The target is a DUF600 family protein from Eubacteriales.

Target sequence: MKGFEDAFTDLQAEFVSLCMEYTNGNVDKIYIYIYQDTSQKMFNAIFVKGNDVIPAGNFADDEASDEFLSIGTKDINKLVELCDSYQQKCPNEYKLEFDVATHKFDASYRYDNYTKSGISPVSELMSWYGEIKKMV

Starting nanobody, numbered sequentially along the chain: QVQLVESGGGMVQPGGSLRLSCAASGFTFSYYAMSWVRRAPGKGPEWVSTISRDGDYINYADSVKGRFTISRDNAKNTLYLQMNSLKPEDTALYYCAALQGWYNIVHWGQGTQVTVSS

Computed backbone of the complex, before any changes:
């Protein structure tokens, strides 16, 4: 039986794979934002290609973008189910980073219920977008 | 190529007015509810206003009610924000955003800077 940390990392890598399929690997860096609590779930991504910082929704046409965001949002349920099955606390917020050339993967988590606190996942995503723009 | 291009920002004295525009291209503008979001120095992003795709529903943040008016022209693929009685606390980078459902954002622009100071 796979340990929780390995299963959790493998499942997060599926979100990276979704981004790789969506972009055909034609980006340098992938930044993935995931938020979940009992009231809401949100998946989104930001890509870097050269000096361009591209919201995932801007990367392709409407049909592809809507499908991409919808699939990722549905897949959040797998993370919650995995954490529950291992009796582990499920993060509310995930910030995943993947470097396409080096395959370096980084993850950070928060355990704060934003719906209870009045904080918006969209606000947090846009704040992160601003920070990413400073790095390129 | 999807683009949202904000314009109309600038420097203005308190009590003044500005009109922001957001030109959309590369996607079906009339399919999306649209929002203005702003980011003030040293603060996180703040929702300002949302308008439904037909213009039938409009909401504002309490901090801008009565001073700001959102509108859209679907024939011109353009979103507007009329800002009156501007205050120093309205100083921010203003982004135009297309929404997916009520809880996600699908397209957004680079923003236009509004600075309100003496």
């Amino acid at each position: 039986m796979k340990g929780f940390e390995d299963a959790f990392t493998d499942l997060q890598a599926e979100f990276v794979s979704l981004c790789m399929e969506y972009t055909n690997g034609n980006v340098d860096k992938i930044y993935i934002y995931i938020y979940q609590d009992t009231s809401q779930k949100m998946f989104n991504a930001i890509f870097v290609k050269g000096n361009d910082v591209i919201p995932a929704g801007n990367f392709a046409d409407d049909e592809a973008s809507d499908e991409f965001l919808s699939i990722g949002t549905k897949d959040i349920n797998k993370l919650v189910e995995l954490c529950d099955s291992y009796q582990q606390k499920c993060p509310n917020e995930y910030k995943l980073e993947f470097d396409v050339a080096t395959h370096k993967f980084d993850a950070s988590y928060r355990y704060d219920n934003y719906t209870k606190s009045g904080i918006s996942p969209v606000s947090e995503l846009m704040s992160w977008y601003g920070e990413i723009k400073k790095m390129v | 190529q999807v683009q949202l291009v904000e314009s109309g920002g600038g420097m203005v004295q308190p009590g003044g007015s500005l009109r922001l525009s957001c030109a959309a291209s590369g996607f079906t503008f009339s399919y999306y509810a649209m929002s203005w979001v702003r980011r003030a120095p040293g603060k996180g992003p703040e929702w300002v206003s949302t308008i439904s795709r037909d213009g039938d529903y409009i909401n504002y943040a309490d901090s801008v009610k009565g001073r700001f008016t959102i509108s859209r022209d679907n024939a011109k693929n353009t979103l507007y924000l009329q800002m009156n009685s501007l205050k120093p606390e309205d100083t921010a980078l203003y982004y135009c955003a297309a929404l997916q459902g009520w809880y996600n954002i699908v397209h957004w622009g680079q923003g236009t800077q509004v600075t309100v100071s003496s």

All structures and effects on binding described here are computed predictions, plausible but never measured.

## Mutant 1: F27R+T28H

With F27R+T28H in CDR1, predicted affinity decreased sharply from the starting design. The binder's Phe27 had only grazed the target's Asp62, while Thr28 hydrogen-bonded to it through the backbone. An arginine near an aspartate sounds attractive, but the mutant could not be placed reliably on the target, so its contacts offered no explanation.

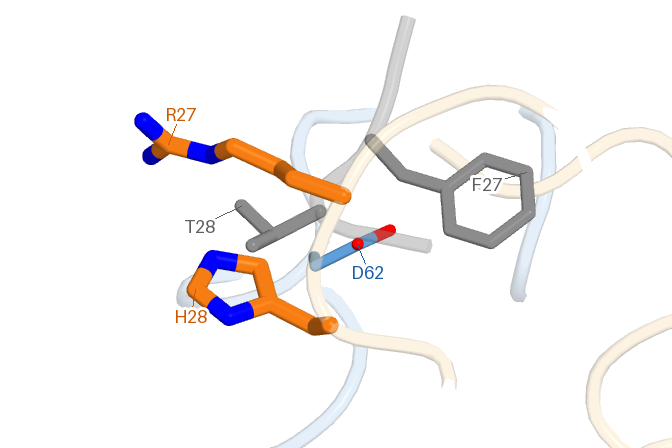
F27R+T28H near the target's Asp62, with old side chains in gray, new ones in orange and target residues in blue. Here and below, any dashes link polar atoms that lie close in one sampled model; a bond that most other predictions lack is treated as absent in the text.

## Mutant 2: N104G+V106Y

The CDR3 pair N104G+V106Y caused a large decrease in predicted affinity. The binder's Asn104 had lain along a target strand, touching Met42 and hydrogen-bonding to Asn44 and the Phe43 backbone, while Val106 rested against the target's Leu69. No convincing complex emerged. Glycine may have removed a polar anchor, tyrosine may have been too bulky, or both.

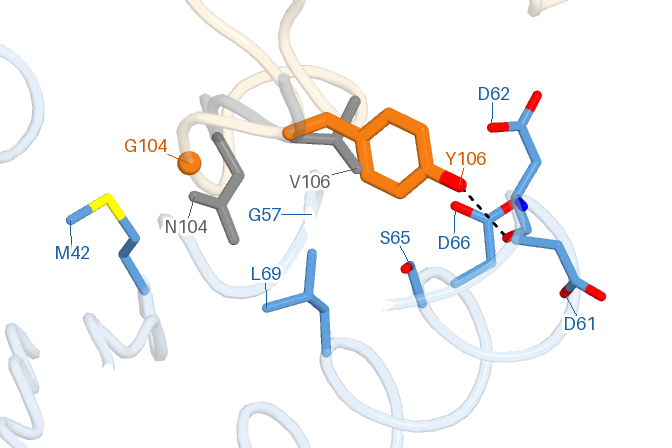
N104G+V106Y, with target residues including Met42, Gly57 and Leu69.

## Mutant 3: Q100Y+I105L

Q100Y+I105L decreased predicted affinity steeply and left the binding mode uncertain. In CDR3, Gln100 had touched the target's Leu69 and hydrogen-bonded to its Asp66 backbone. The binder's Ile105 had fitted against the target's hydrophobic Val122 and Met126. Leucine branches differently and might fit there less well, but neither mutation was tested alone.

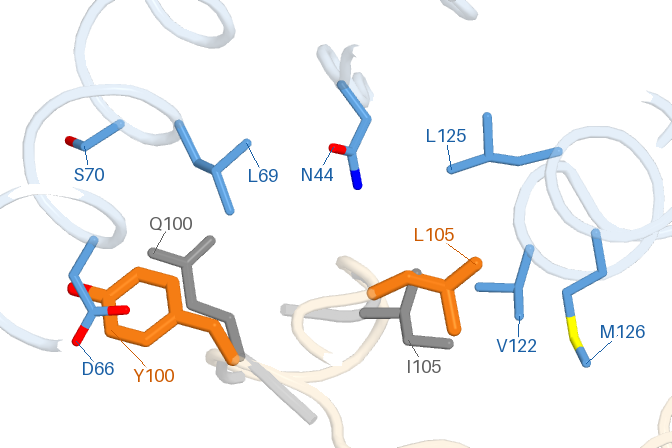
Q100Y+I105L, with target residues including Asp66, Leu69, Val122 and Met126.

## Mutant 4: Q100A+N104L

For Q100A+N104L, the decrease in predicted affinity was large, and no dependable pose was found. Both mutations replaced a CDR3 amide with a hydrocarbon. Neither new side chain could hydrogen-bond, which presumably cost the links to the target's Asp66, Phe43 and Asn44.

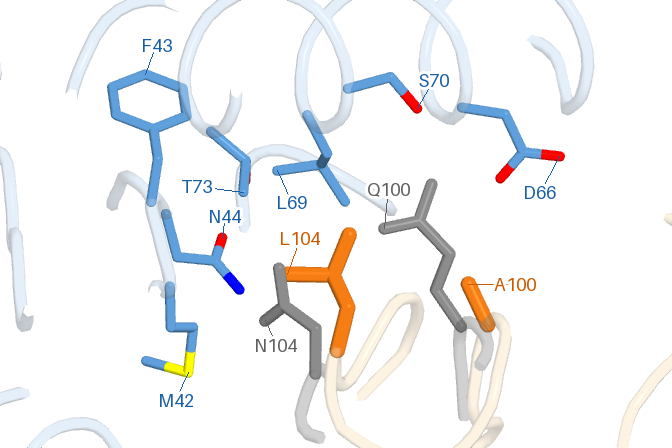
Q100A+N104L laid onto the earlier design's pose, near the target's Phe43, Asn44, Asp66 and Leu69.

## Mutant 5: Q100Y+N104G

Combining two earlier mutations as Q100Y+N104G greatly decreased predicted affinity, so the starting design remained the running best. The complex was too uncertain to interpret. Every mutant lacking the binder's Asn104 had now fared badly, hinting that its hold on the target strand mattered.

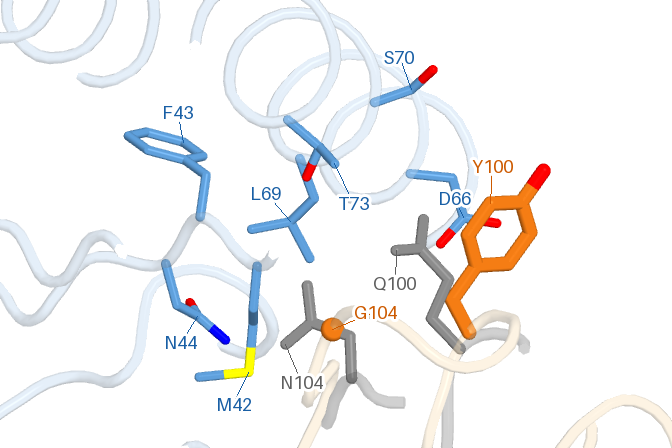
Q100Y+N104G, with target residues including Met42, Phe43, Asn44 and Leu69.

## Mutant 6: Y31K+Q100Y

Y31K+Q100Y greatly increased predicted affinity and became the running best. In CDR1, Tyr31 had made no steady contact, whereas Lys31 formed a salt bridge with the target's Asp66. The binder's Tyr100 lay against Asp66 and Leu69 on the same target helix, hydrogen-bonding to the backbone at Asp66 and Ser70.

A positive charge suits this acidic helix, and a ring covers more of it than glutamine can, so both mutations could have helped. The earlier losses with Q100Y may have come from its partner mutations.

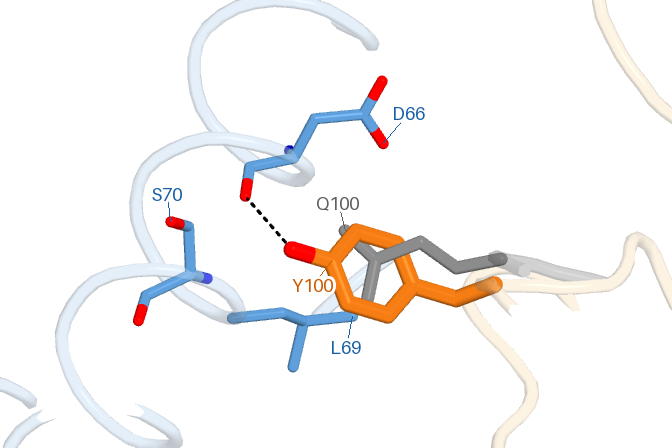
Q100Y beside the target's Asp66, Leu69 and Ser70.

## Mutant 7: V106Y

Adding V106Y alone brought a steep decrease in predicted affinity. The binder's Val106 had touched the target's Leu69 and shared a backbone hydrogen bond with its Gly57. With tyrosine there was no trustworthy pose, suggesting that this spot had too little room for a large ring.

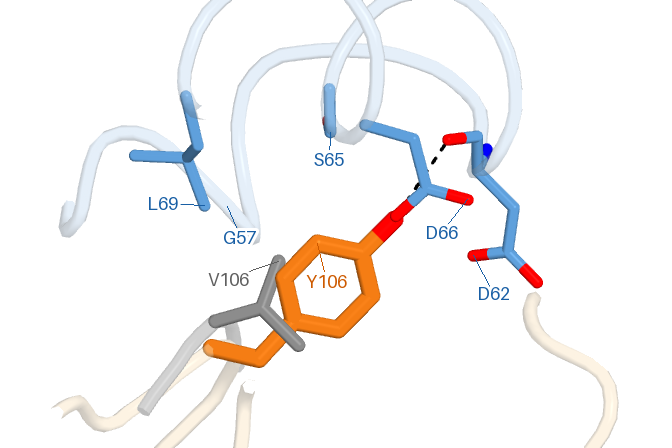
V106Y among the target's Gly57, Asp62, Ser65, Asp66 and Leu69.

## Mutant 8: Y103N

With Y103N, predicted affinity increased, and the mutation joined Y31K+Q100Y in the running best. Tyr103 in CDR3 had simply leaned on the target's Gln40. Asparagine hydrogen-bonded to both Gln40 and the neighbouring Lys41 backbone, and the binder's Trp102 now rested against Gln40. Other contacts came and went, but a small amide seemed a better match for this strand's polar groups.

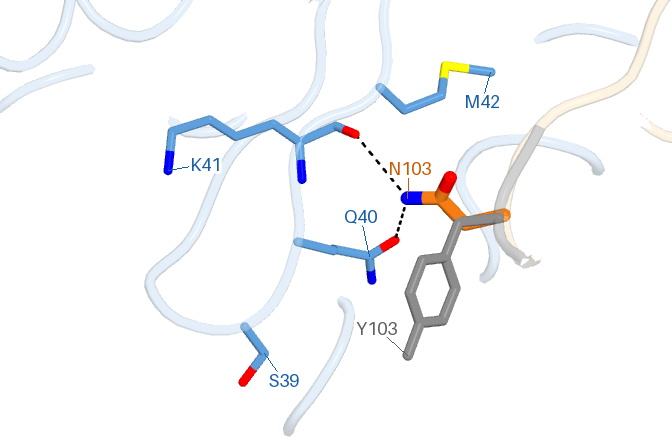
Y103N beside the target's Ser39, Gln40, Lys41 and Met42.

## Mutant 9: T28K+N104M

T28K+N104M led to a large decrease in predicted affinity. The binder's Lys28 kept the backbone hydrogen bond to the target's Asp62 but lost the one made by threonine's side chain. Met104 gave up the target's Met42, Phe43 and Asn44 for Leu69, while the binder's Tyr100 lost its Leu69 contact and its hydrogen bonds. Methionine may thus have both released the strand and disturbed Tyr100, though T28K could share the blame.

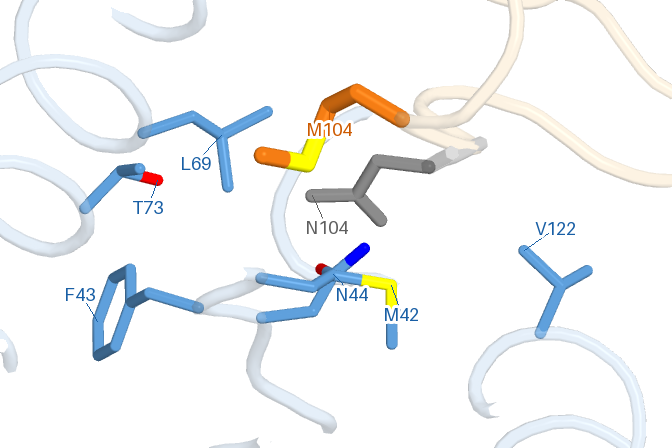
N104M, with target residues including Met42, Phe43, Asn44 and Leu69.

## Mutant 10: T28K+Y100G

After T28K+Y100G, predicted affinity decreased sharply. Lys28 again held the target's Asp62 through the backbone only, and Gly100 made no lasting contact with the helix. The binder's Trp102 and Asn103 also let go of the target strand. Swapping a ring for flexible glycine plausibly loosened this part of CDR3, although that mutation was not isolated.

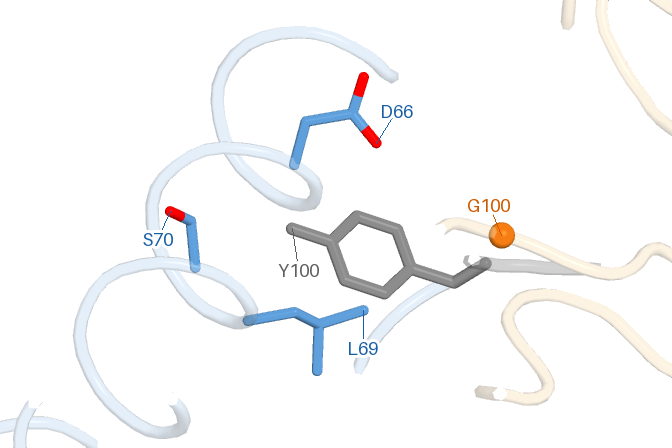
Y100G beside the target's Asp66, Leu69 and Ser70.

## Mutant 11: N104G+V106Y

Repeated on the current running best, N104G+V106Y decreased predicted affinity heavily, with no reliable complex. The gains elsewhere apparently could not offset removing the binder's Asn104 hydrogen bonds while adding a tyrosine that had been harmful by itself.

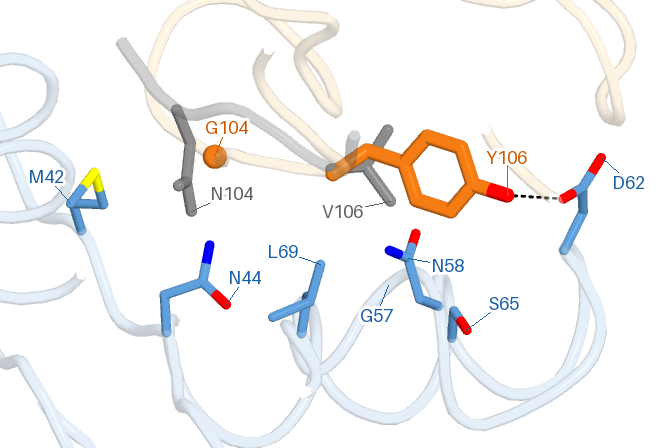
N104G+V106Y, with target residues including Met42, Asn44, Gly57 and Leu69.

## Mutant 12: K31H+N103F

K31H+N103F produced a large decrease in predicted affinity. The binder's His31, mostly uncharged at neutral pH, lost the salt bridge to the target's Asp66. Phe103 could not replace asparagine's hydrogen bonds and only brushed the target's Gln40, Met42 and Val122. Either loss of polar contact could have contributed.

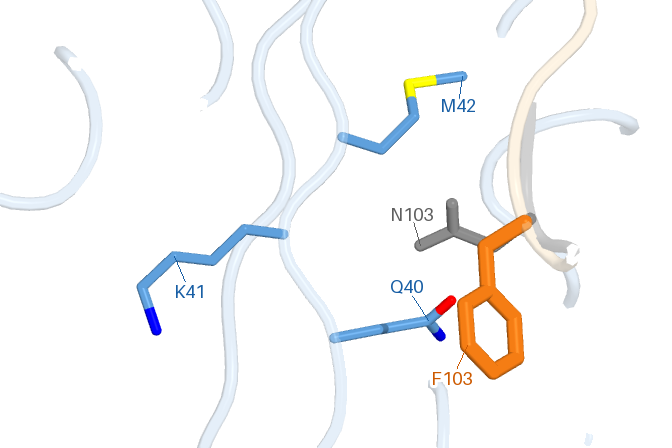
N103F beside the target's Gln40, Lys41 and Met42.

## Mutant 13: K31R+Y100F

K31R+Y100F increased predicted affinity, and both mutations entered the running best. The binder's Arg31 kept the salt bridge to the target's Asp66 and also reached its Asp62. Phe100 lost tyrosine's hydrogen bonds but lay against the target's Asp66, Leu69 and Ser70. Arginine's broad charged group may suit the acidic patch, and the ring at position 100 seemed to matter more than its hydroxyl. The credit could not be divided between them.

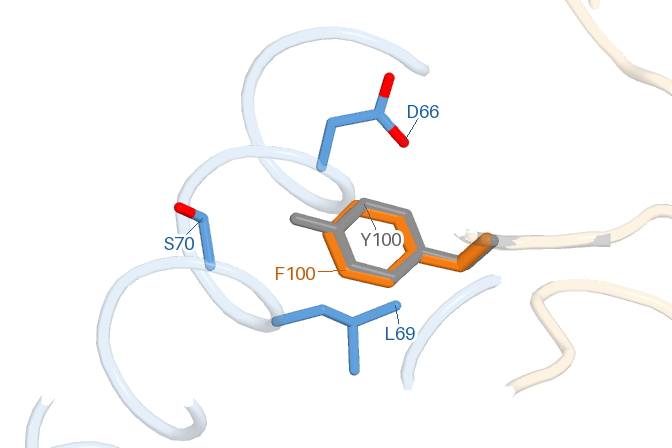
Y100F beside the target's Asp66, Leu69 and Ser70.

## Mutant 14: F27M+V106I

With F27M+V106I, predicted affinity decreased. The binder's Met27, like the phenylalanine before it, only skimmed the target's Asp62. Ile106 retained the target's Gly57 and Leu69 and added Ser65 and Asp66, so the contacts did not explain the loss. Crowding at position 106 or a change in CDR1's shape were both possible.

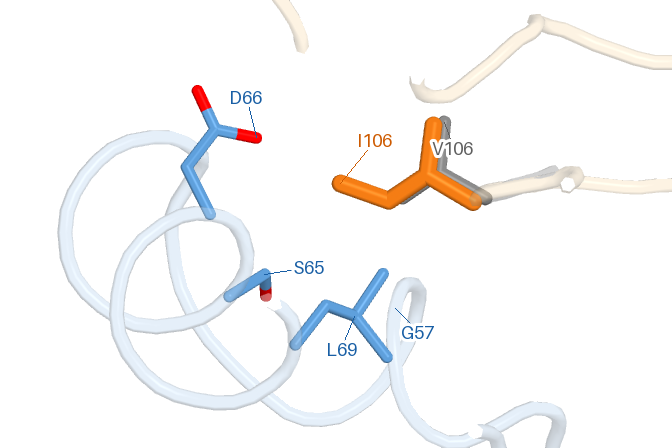
V106I among the target's Gly57, Ser65, Asp66 and Leu69.

## Mutant 15: F100Y+N104T

F100Y+N104T gave a steep decrease in predicted affinity. The binder's Thr104 made no hydrogen bonds to the target's Phe43 or Asn44, and Tyr100 touched only the target's Asp66. Since tyrosine had served well at position 100 before, the likelier cause was threonine, which is polar but lacks asparagine's reach and amide group.

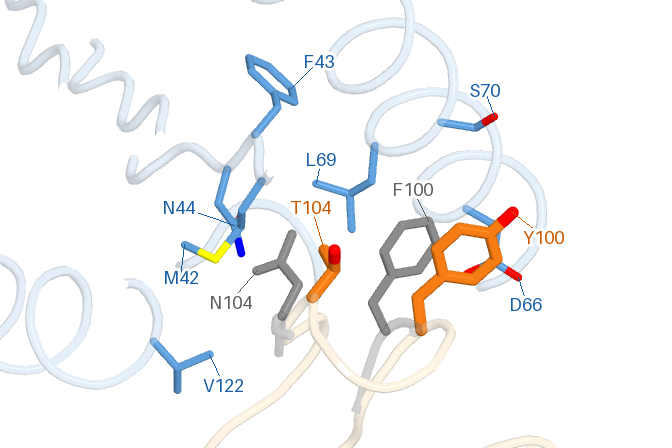
F100Y+N104T, with target residues including Phe43, Asn44, Asp66 and Leu69.

## What this target wants

The best design overall was mutant 13, carrying Y31R+Q100F+Y103N relative to the start, with a large increase in predicted affinity.

Final sequence: QVQLVESGGGMVQPGGSLRLSCAASGFTFSRYAMSWVRRAPGKGPEWVSTISRDGDYINYADSVKGRFTISRDNAKNTLYLQMNSLKPEDTALYYCAALFGWNNIVHWGQGTQVTVSS

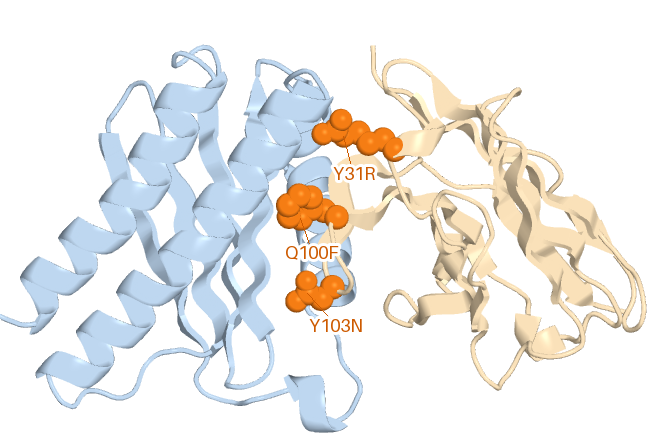
The final complex, with the target in pale blue, the binder in pale orange and side chains that differ from the start as orange spheres.

Along the target helix from Asp62 to Ser70, the predictions favored a positive charge at binder position 31 together with an aromatic ring at 100, best as arginine and phenylalanine. The binder's Thr28 and Tyr32 added hydrogen bonds there, and compact Val106 fitted against the target's Gly57 and Leu69. Along the target strand from Gln40 to Asn44, they favored asparagines at binder positions 103 and 104, each bonding to both a side chain and the backbone.

The best design also kept a hydrophobic patch around the target's Met126, covered by the binder's Ile105 and its framework residues Val37, Pro45, Tyr95 and Trp108. Those framework positions were never varied.

The clearest thing to avoid was tyrosine at binder position 106. Paired mutations also argued against replacing Asn104, stripping the ring from position 100, or giving up the charge at 31 and the amide at 103.